# Substitutions in a minibinder against bacterial arsenate reductase

The starting design is a 65-residue minibinder that lays two helices against a bacterial arsenate reductase.

Target sequence: MTLYGLPTCSLCAAALKAFAAADIAVTFRDIRADPLTAEEWAPLIHEFGSTLIDRKSPAYRSLSAFLRESDTDAQLLANPVLMARPVITDGTRFTLGWDAPQQAAWGL

Starting binder: SARKRYYFEKLLRFYIKAKEAFIEKAKELKRLVKEGKTEEAEKVERDLEELSSLMTVLLRQMAAL

Predicted starting complex, target first:
Amino acid sequence: MTLYGLPTCSLCAAALKAFAAADIAVTFRDIRADPLTAEEWAPLIHEFGSTLIDRKSPAYRSLSAFLRESDTDAQLLANPVLMARPVITDGTRFTLGWDAPQQAAWGL
Amino acid sequence: SARKRYYFEKLLRFYIKAKEAFIEKAKELKRLVKEGKTEEAEKVERDLEELSSLMTVLLRQMAAL
């Protein structure tokens, strides 16, 4: 089971803490320090489509017209911090965010 | 492999688009500097930096395939 996010993201930290408290093993993938390849992005983009982009983030507001008009995969390759967080998957189930439904999906 | 070729061609197409955009922005910067339009030139410089960084990332991704 993998959590994709940033160490500075409060929702990512909250999710990691909750998994640890429940003795549920999870691997943290720092998407900035350990960038994803195009092949690694593909299943996440397949699941979430354009909702994978956090359009309310400062990173999105700073994008050039060129990148803003680009496809989701191009945007994420250029700037992984655009990804809405956390993304959690065991390879079969995928969740985005950390509200009650996402917590319940992982038995929390 | 067919999967590696698919991703290489996708990355290459995006790289070509980024390079074309870079060339056009560089021409725009040259004009804006000549015209003394400093604030507009600074915005174009930031776009060029973004395009340059993107081209570097794309080359690294293609090399890793």
């Amino acid at each position: 089971m993998t959590l994709y996010g940033l160490p500075t993201c409060s929702l990512c930290a909250a999710a990691l803490k909750a998994f640890a408290a429940a003795d549920i093993a999870v691997t943290f993938r720092d998407i900035r320090a350990d960038p994803l390849t195009a092949e690694e992005w593909a299943p996440l983009i397949h699941e979430f489509g354009s909702t994978l982009i956090d359009r309310k983030s400062p990173a999105y507001r700073s994008l050039s017209a060129f990148l803003r008009e680009s496809d989701t995969d191009a945007q994420l390759l250029a700037n992984p911090v655009l990804m809405a967080r956390p993304v959690i998957t065991d390879g079969t189930r995928f969740t985005l965010g950390w509200d009650a439904p996402q917590q319940a999906a992982w038995g929390l | 492999s067919a999967r590696k070729r698919y991703y290489f061609e996708k990355l290459l197409r995006f790289y070509i688009k980024a390079k074309e955009a870079f060339i056009e922005k560089a021409k725009e910067l040259k004009r804006l500097v000549k015209e003394g339009k400093t604030e507009e030139a600074e915005k174009v410089e930031r776009d060029l930096e973004e395009l340059s960084s993107l081209m570097t990332v794309l080359l690294r991704q293609m090399a890793a395939l």

Binder residues F14, K17, A18, A21, L51 and L54 surround the target's F66. On helix 1, R3 and K10 form salt bridges with target E39 and D73. On helix 2, E50 and Q61 hydrogen-bond to target loops.

All structures and binding effects here come from computation, not experiment. Each mutant is built on and compared with the reference, the best design so far.

## K17→E

Q: What does reversing a charge on helix 1 do?

A: K17→E brings a large predicted loss. Lysine lay against target F66, but the mutant cannot be placed reliably. A shorter, negatively charged side chain may suit that aromatic ring poorly.

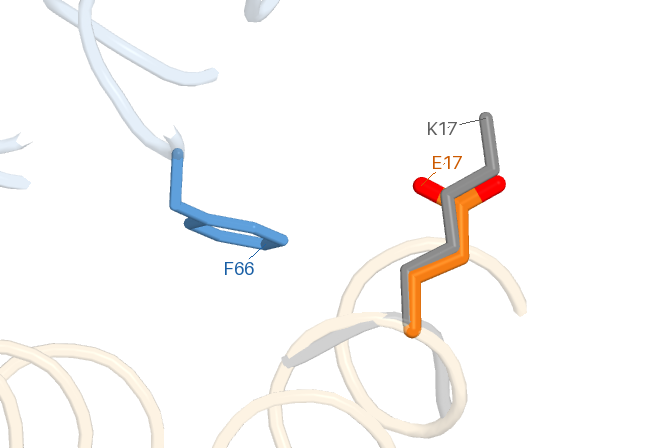
K17→E laid onto the earlier pose near target F66, with the old side chain gray, the new one orange and target residues blue. Dashes in these pictures mark polar contacts in a single prediction; a bond that most other predictions lack is treated as absent in the text.

## Q61→E

Q: Can an acid replace this helix 2 amide?

A: Q61→E is predicted to be very damaging. Glutamine hydrogen-bonded to the backbone of target L36 and A38. Glutamate keeps only the A38 bond, probably because it cannot donate a hydrogen to a carbonyl. Contacts around binder F14 also shift.

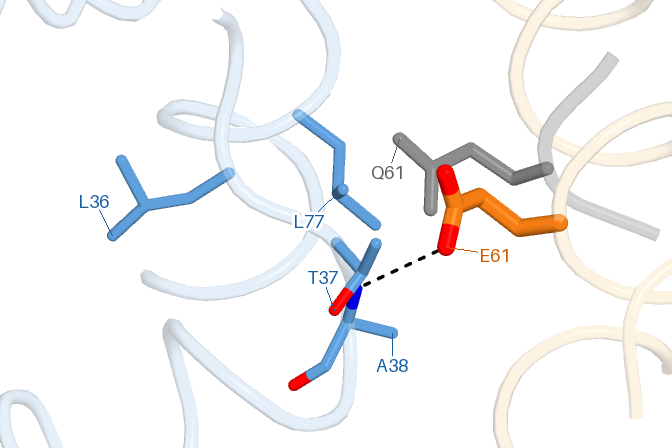
Q61→E with target L36, T37, A38 and L77.

## Y7→F/F14→Y

Q: What if two helix 1 aromatics trade identities?

A: Y7→F/F14→Y is predicted to be advantageous and becomes the reference. F7 retains contact with target A38 and E39 and adds A42. Y14 leaves target F66 and S70, keeps A74, and hydrogen-bonds to D71 and D73. Each ring seems suited to its surroundings, but neither substitution can be credited alone.

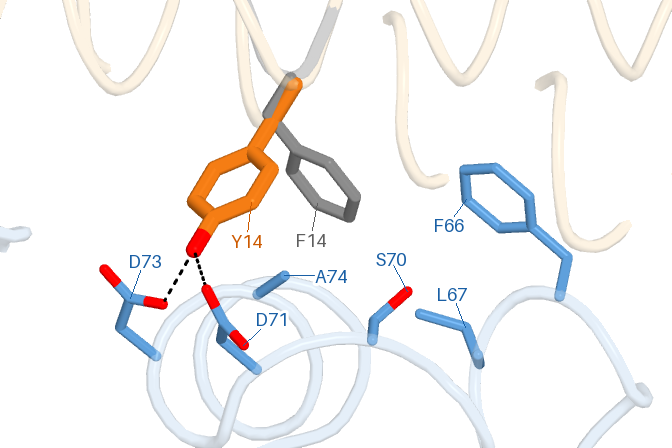
F14→Y with target F66, L67, S70, D71, D73 and A74.

## L65→M

Q: How does methionine fare at the binder's C-terminus?

A: Predicted binding is stronger with L65→M, which is carried forward. Leucine rested against target E39, whereas methionine only grazes it. Binder L54 also loses target F66, and Q61 loses L77, so the contacts do not explain the gain.

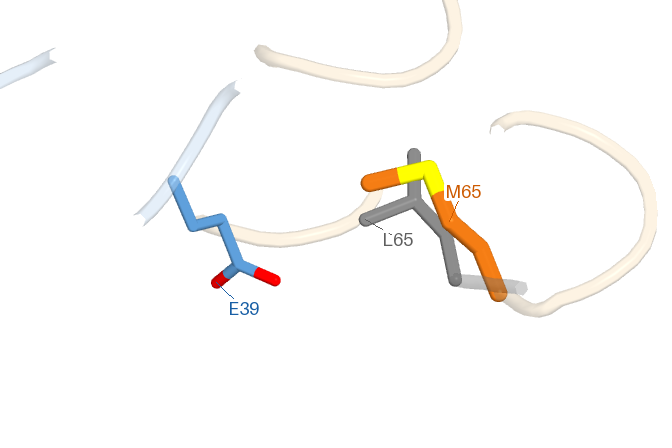
L65→M with target E39.

## L11→A

Q: What follows from shortening this helix 1 leucine?

A: L11→A gives a large predicted loss. Leucine touched target A38, while alanine makes no lasting contact, and binder Q61 loses its bond to target L36. Leucine's bulk may support this part of the interface.

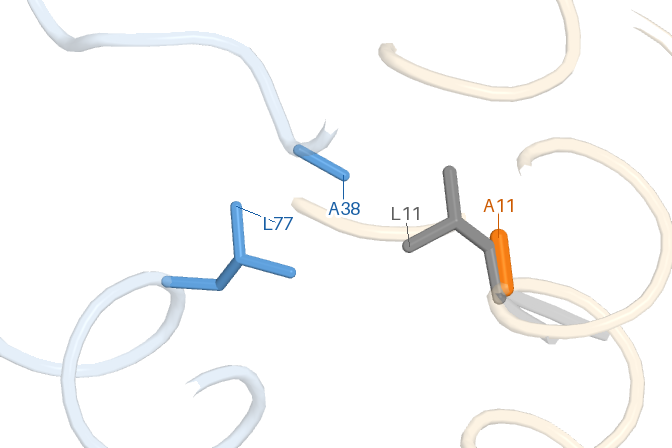
L11→A with target A38 and L77.

## D47→S

Q: Does this helix 2 position need an acid?

A: Predicted binding is weaker with D47→S, so aspartate stays. Both side chains merely brush target S64. The lost charge could matter, but the contacts offer no clear explanation.

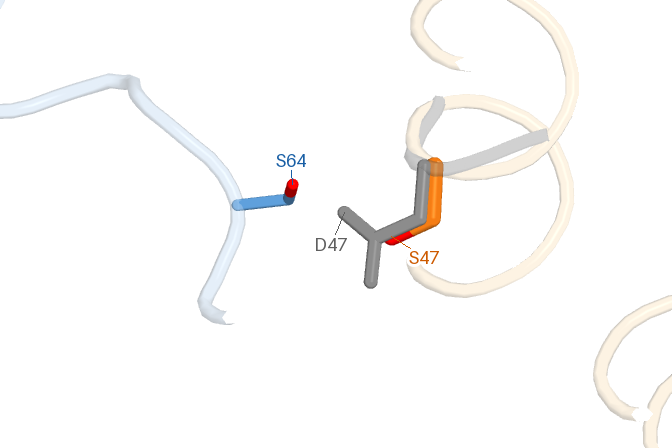
D47→S with target S64.

## E50→V

Q: How does valine do in place of this helix 2 glutamate?

A: E50→V is predicted to be severely damaging. Glutamate hydrogen-bonded to both the backbone and side chain of target S64 and leaned against L67. Short, nonpolar valine cannot form those bonds and hardly reaches either residue.

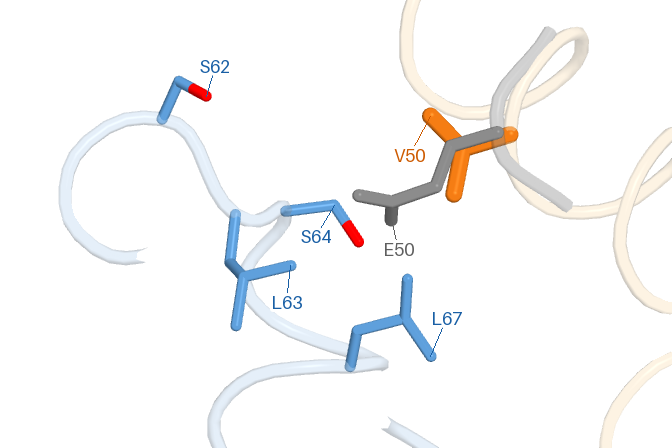
E50→V with target S62, L63, S64 and L67.

## L51→Y

Q: What does an aromatic ring do at binder position 51?

A: L51→Y is predicted to be tolerated, and the reference stands. Tyrosine keeps leucine's contact with target F66 and adds S64. There seems to be room for a ring, but no evident benefit.

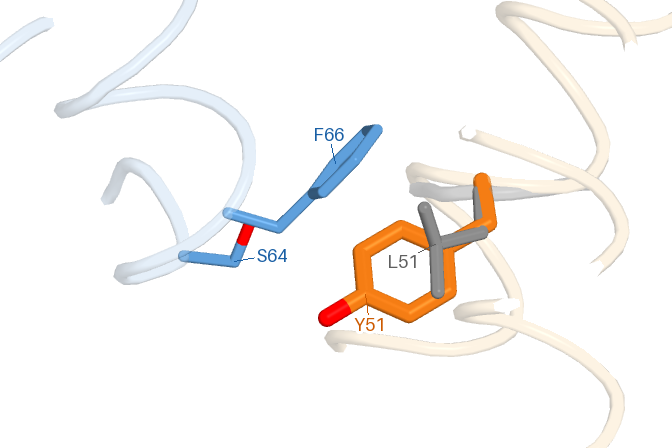
L51→Y with target S64 and F66.

## E50→M

Q: Can a longer nonpolar side chain stand in for glutamate?

A: E50→M causes a large predicted loss. Methionine lies against target L63, S64 and L67 but lacks glutamate's hydrogen bonds. Together with the valine mutant, this suggests that the loop needs a polar partner more than extra packing.

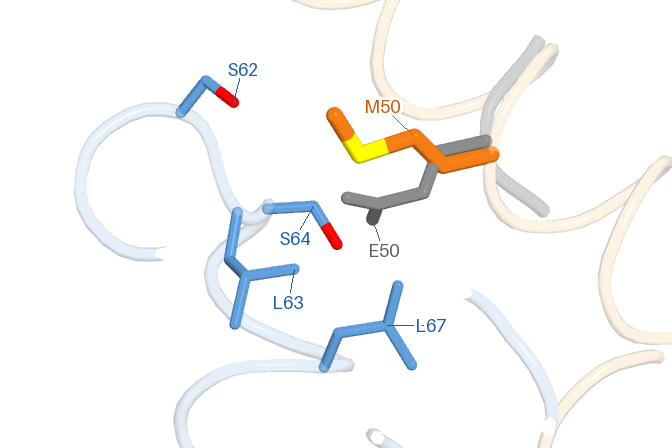
E50→M with target S62, L63, S64 and L67.

## A18→L

Q: What happens when this helix 1 alanine grows?

A: Predicted binding is far weaker with A18→L. Alanine sat against target F66, and the mutant has no dependable modelled position. Leucine probably crowds the space the ring occupies.

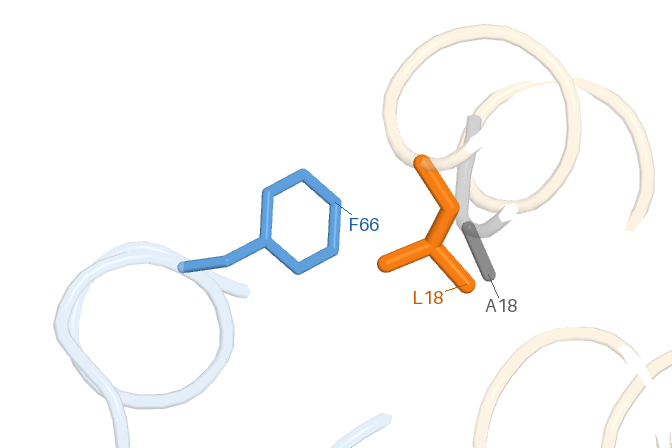
A18→L with target F66.

## K17→I

Q: How does an uncharged residue fare at binder position 17?

A: K17→I leaves predicted binding about the same, and lysine stays. Isoleucine meets target F66 as lysine did. Given the glutamate result, hydrocarbon contact appears to matter here, while positive charge seems optional.

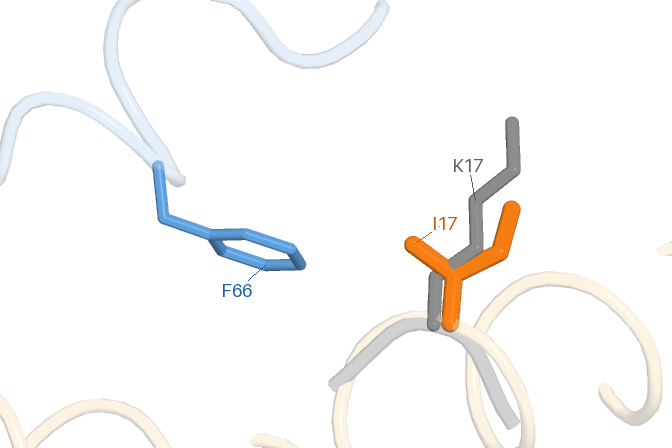
K17→I with target F66.

## L11→R

Q: What about a long, charged residue at binder position 11?

A: L11→R is predicted to be highly damaging. Leucine contacted target A38, but the arginine mutant yields no trustworthy arrangement. Since alanine also fared badly, the site seems to call for nonpolar bulk.

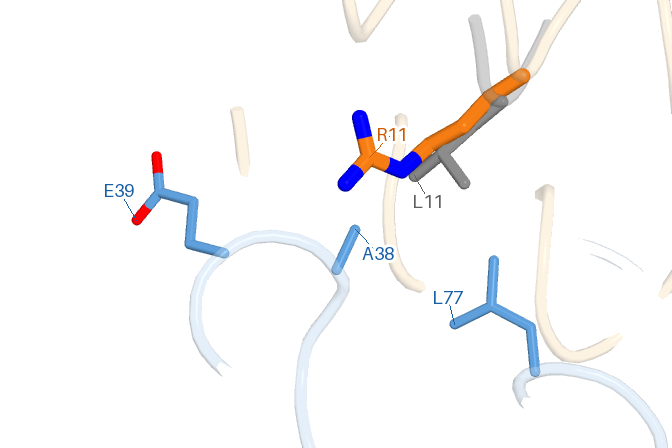
L11→R with target A38, E39 and L77.

## R3→N/L51→V

Q: What comes of shortening a residue on each helix?

A: R3→N/L51→V is predicted to be roughly neutral and is not carried forward. A hydrogen bond replaces the salt bridge to target E39, and valine only skims target F66, which leucine met fully. Neither original contact looks essential, though the paired substitutions could mask each other's effects.

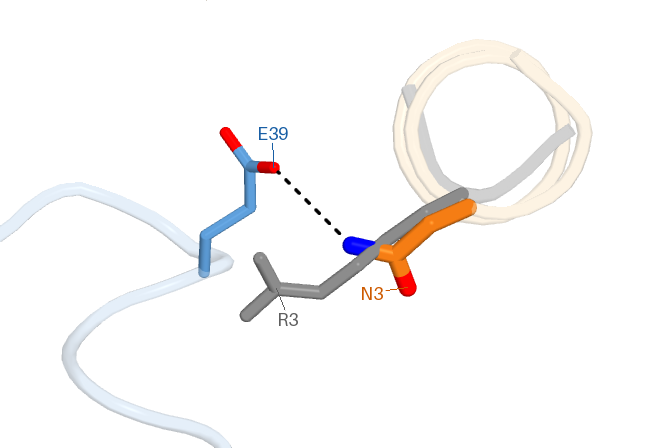
R3→N with target E39.

## F7→H

Q: Can histidine replace this helix 1 phenylalanine?

A: F7→H produces a large predicted loss. Histidine still meets target A38 and E39 but loses A42. A smaller, more polar ring probably covers these alanines less well.

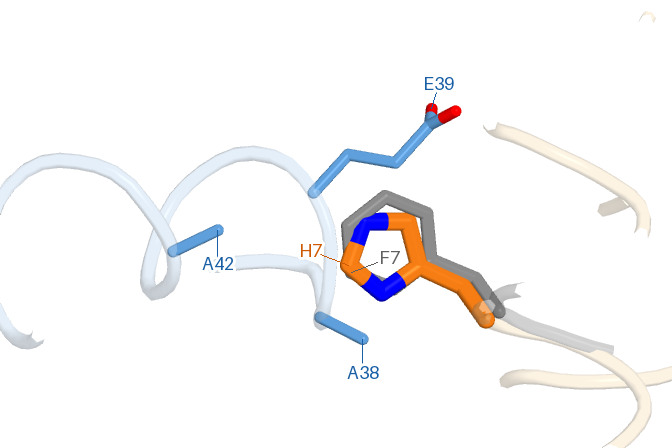
F7→H with target A38, E39 and A42.

## L54→F

Q: What does a ring do in the middle of helix 2?

A: L54→F delivers a predicted gain and becomes the reference. Leucine's steady contact was with target A78, whereas phenylalanine spans F66, L67, A74 and A78. Filling this hydrophobic patch likely outweighs the loss of binder Y14's hydrogen bond to target D71.

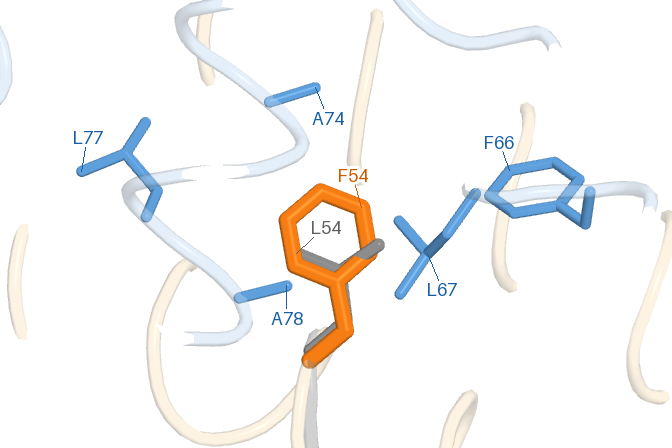
L54→F with target F66, L67, A74, L77 and A78.

## D47→E

Q: Does the length of this acidic side chain matter?

A: Predicted binding is essentially unchanged by D47→E, so the reference stands. Both acids rest against target S64. With the serine result, this suggests that charge matters more than exact length.

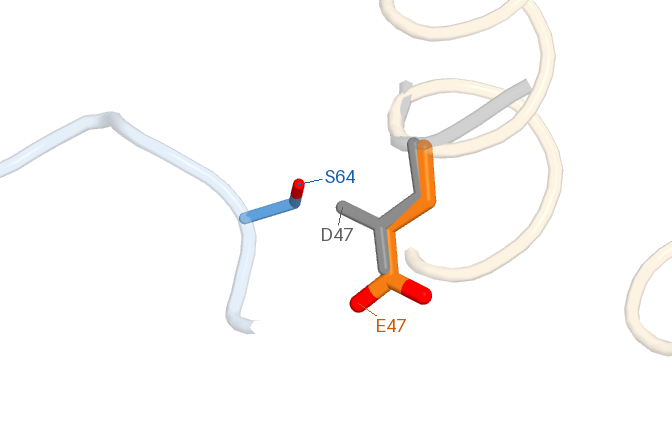
D47→E with target S64.

## What this target wants from a binder

The best design carries Y7→F/F14→Y/L54→F/L65→M. Its predicted binding is much stronger than the starting design's, and its interface is modelled with confidence.

Final binder: SARKRYFFEKLLRYYIKAKEAFIEKAKELKRLVKEGKTEEAEKVERDLEELSSFMTVLLRQMAAM

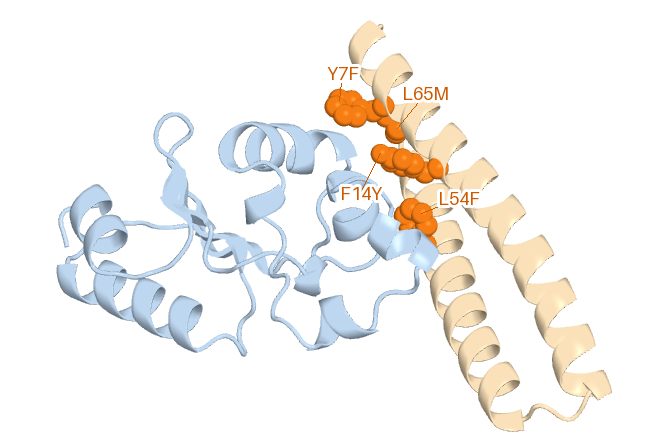
The final complex, with the target pale blue, the binder pale orange and side chains that differ from the start as orange spheres.

Around target F66, the predictions favor phenylalanine at binder position 54, small alanine at 18, and lysine or isoleucine at 17. Position 51 is more permissive. Near target A38, they favor phenylalanine at 7 and leucine at 11.

The favored polar anchors are binder E50 for target S64 and binder Q61 for the backbone of target L36 and A38, with an acid at binder position 47. Binder K10 and Y14 pair with target D73, although neither was tested alone. Methionine is favored at binder position 65 for reasons that remain unclear.

The predictions argue against glutamate at binder positions 17 or 61, nonpolar residues at 50, extra bulk at 18, alanine or arginine at 11, histidine at 7 and serine at 47.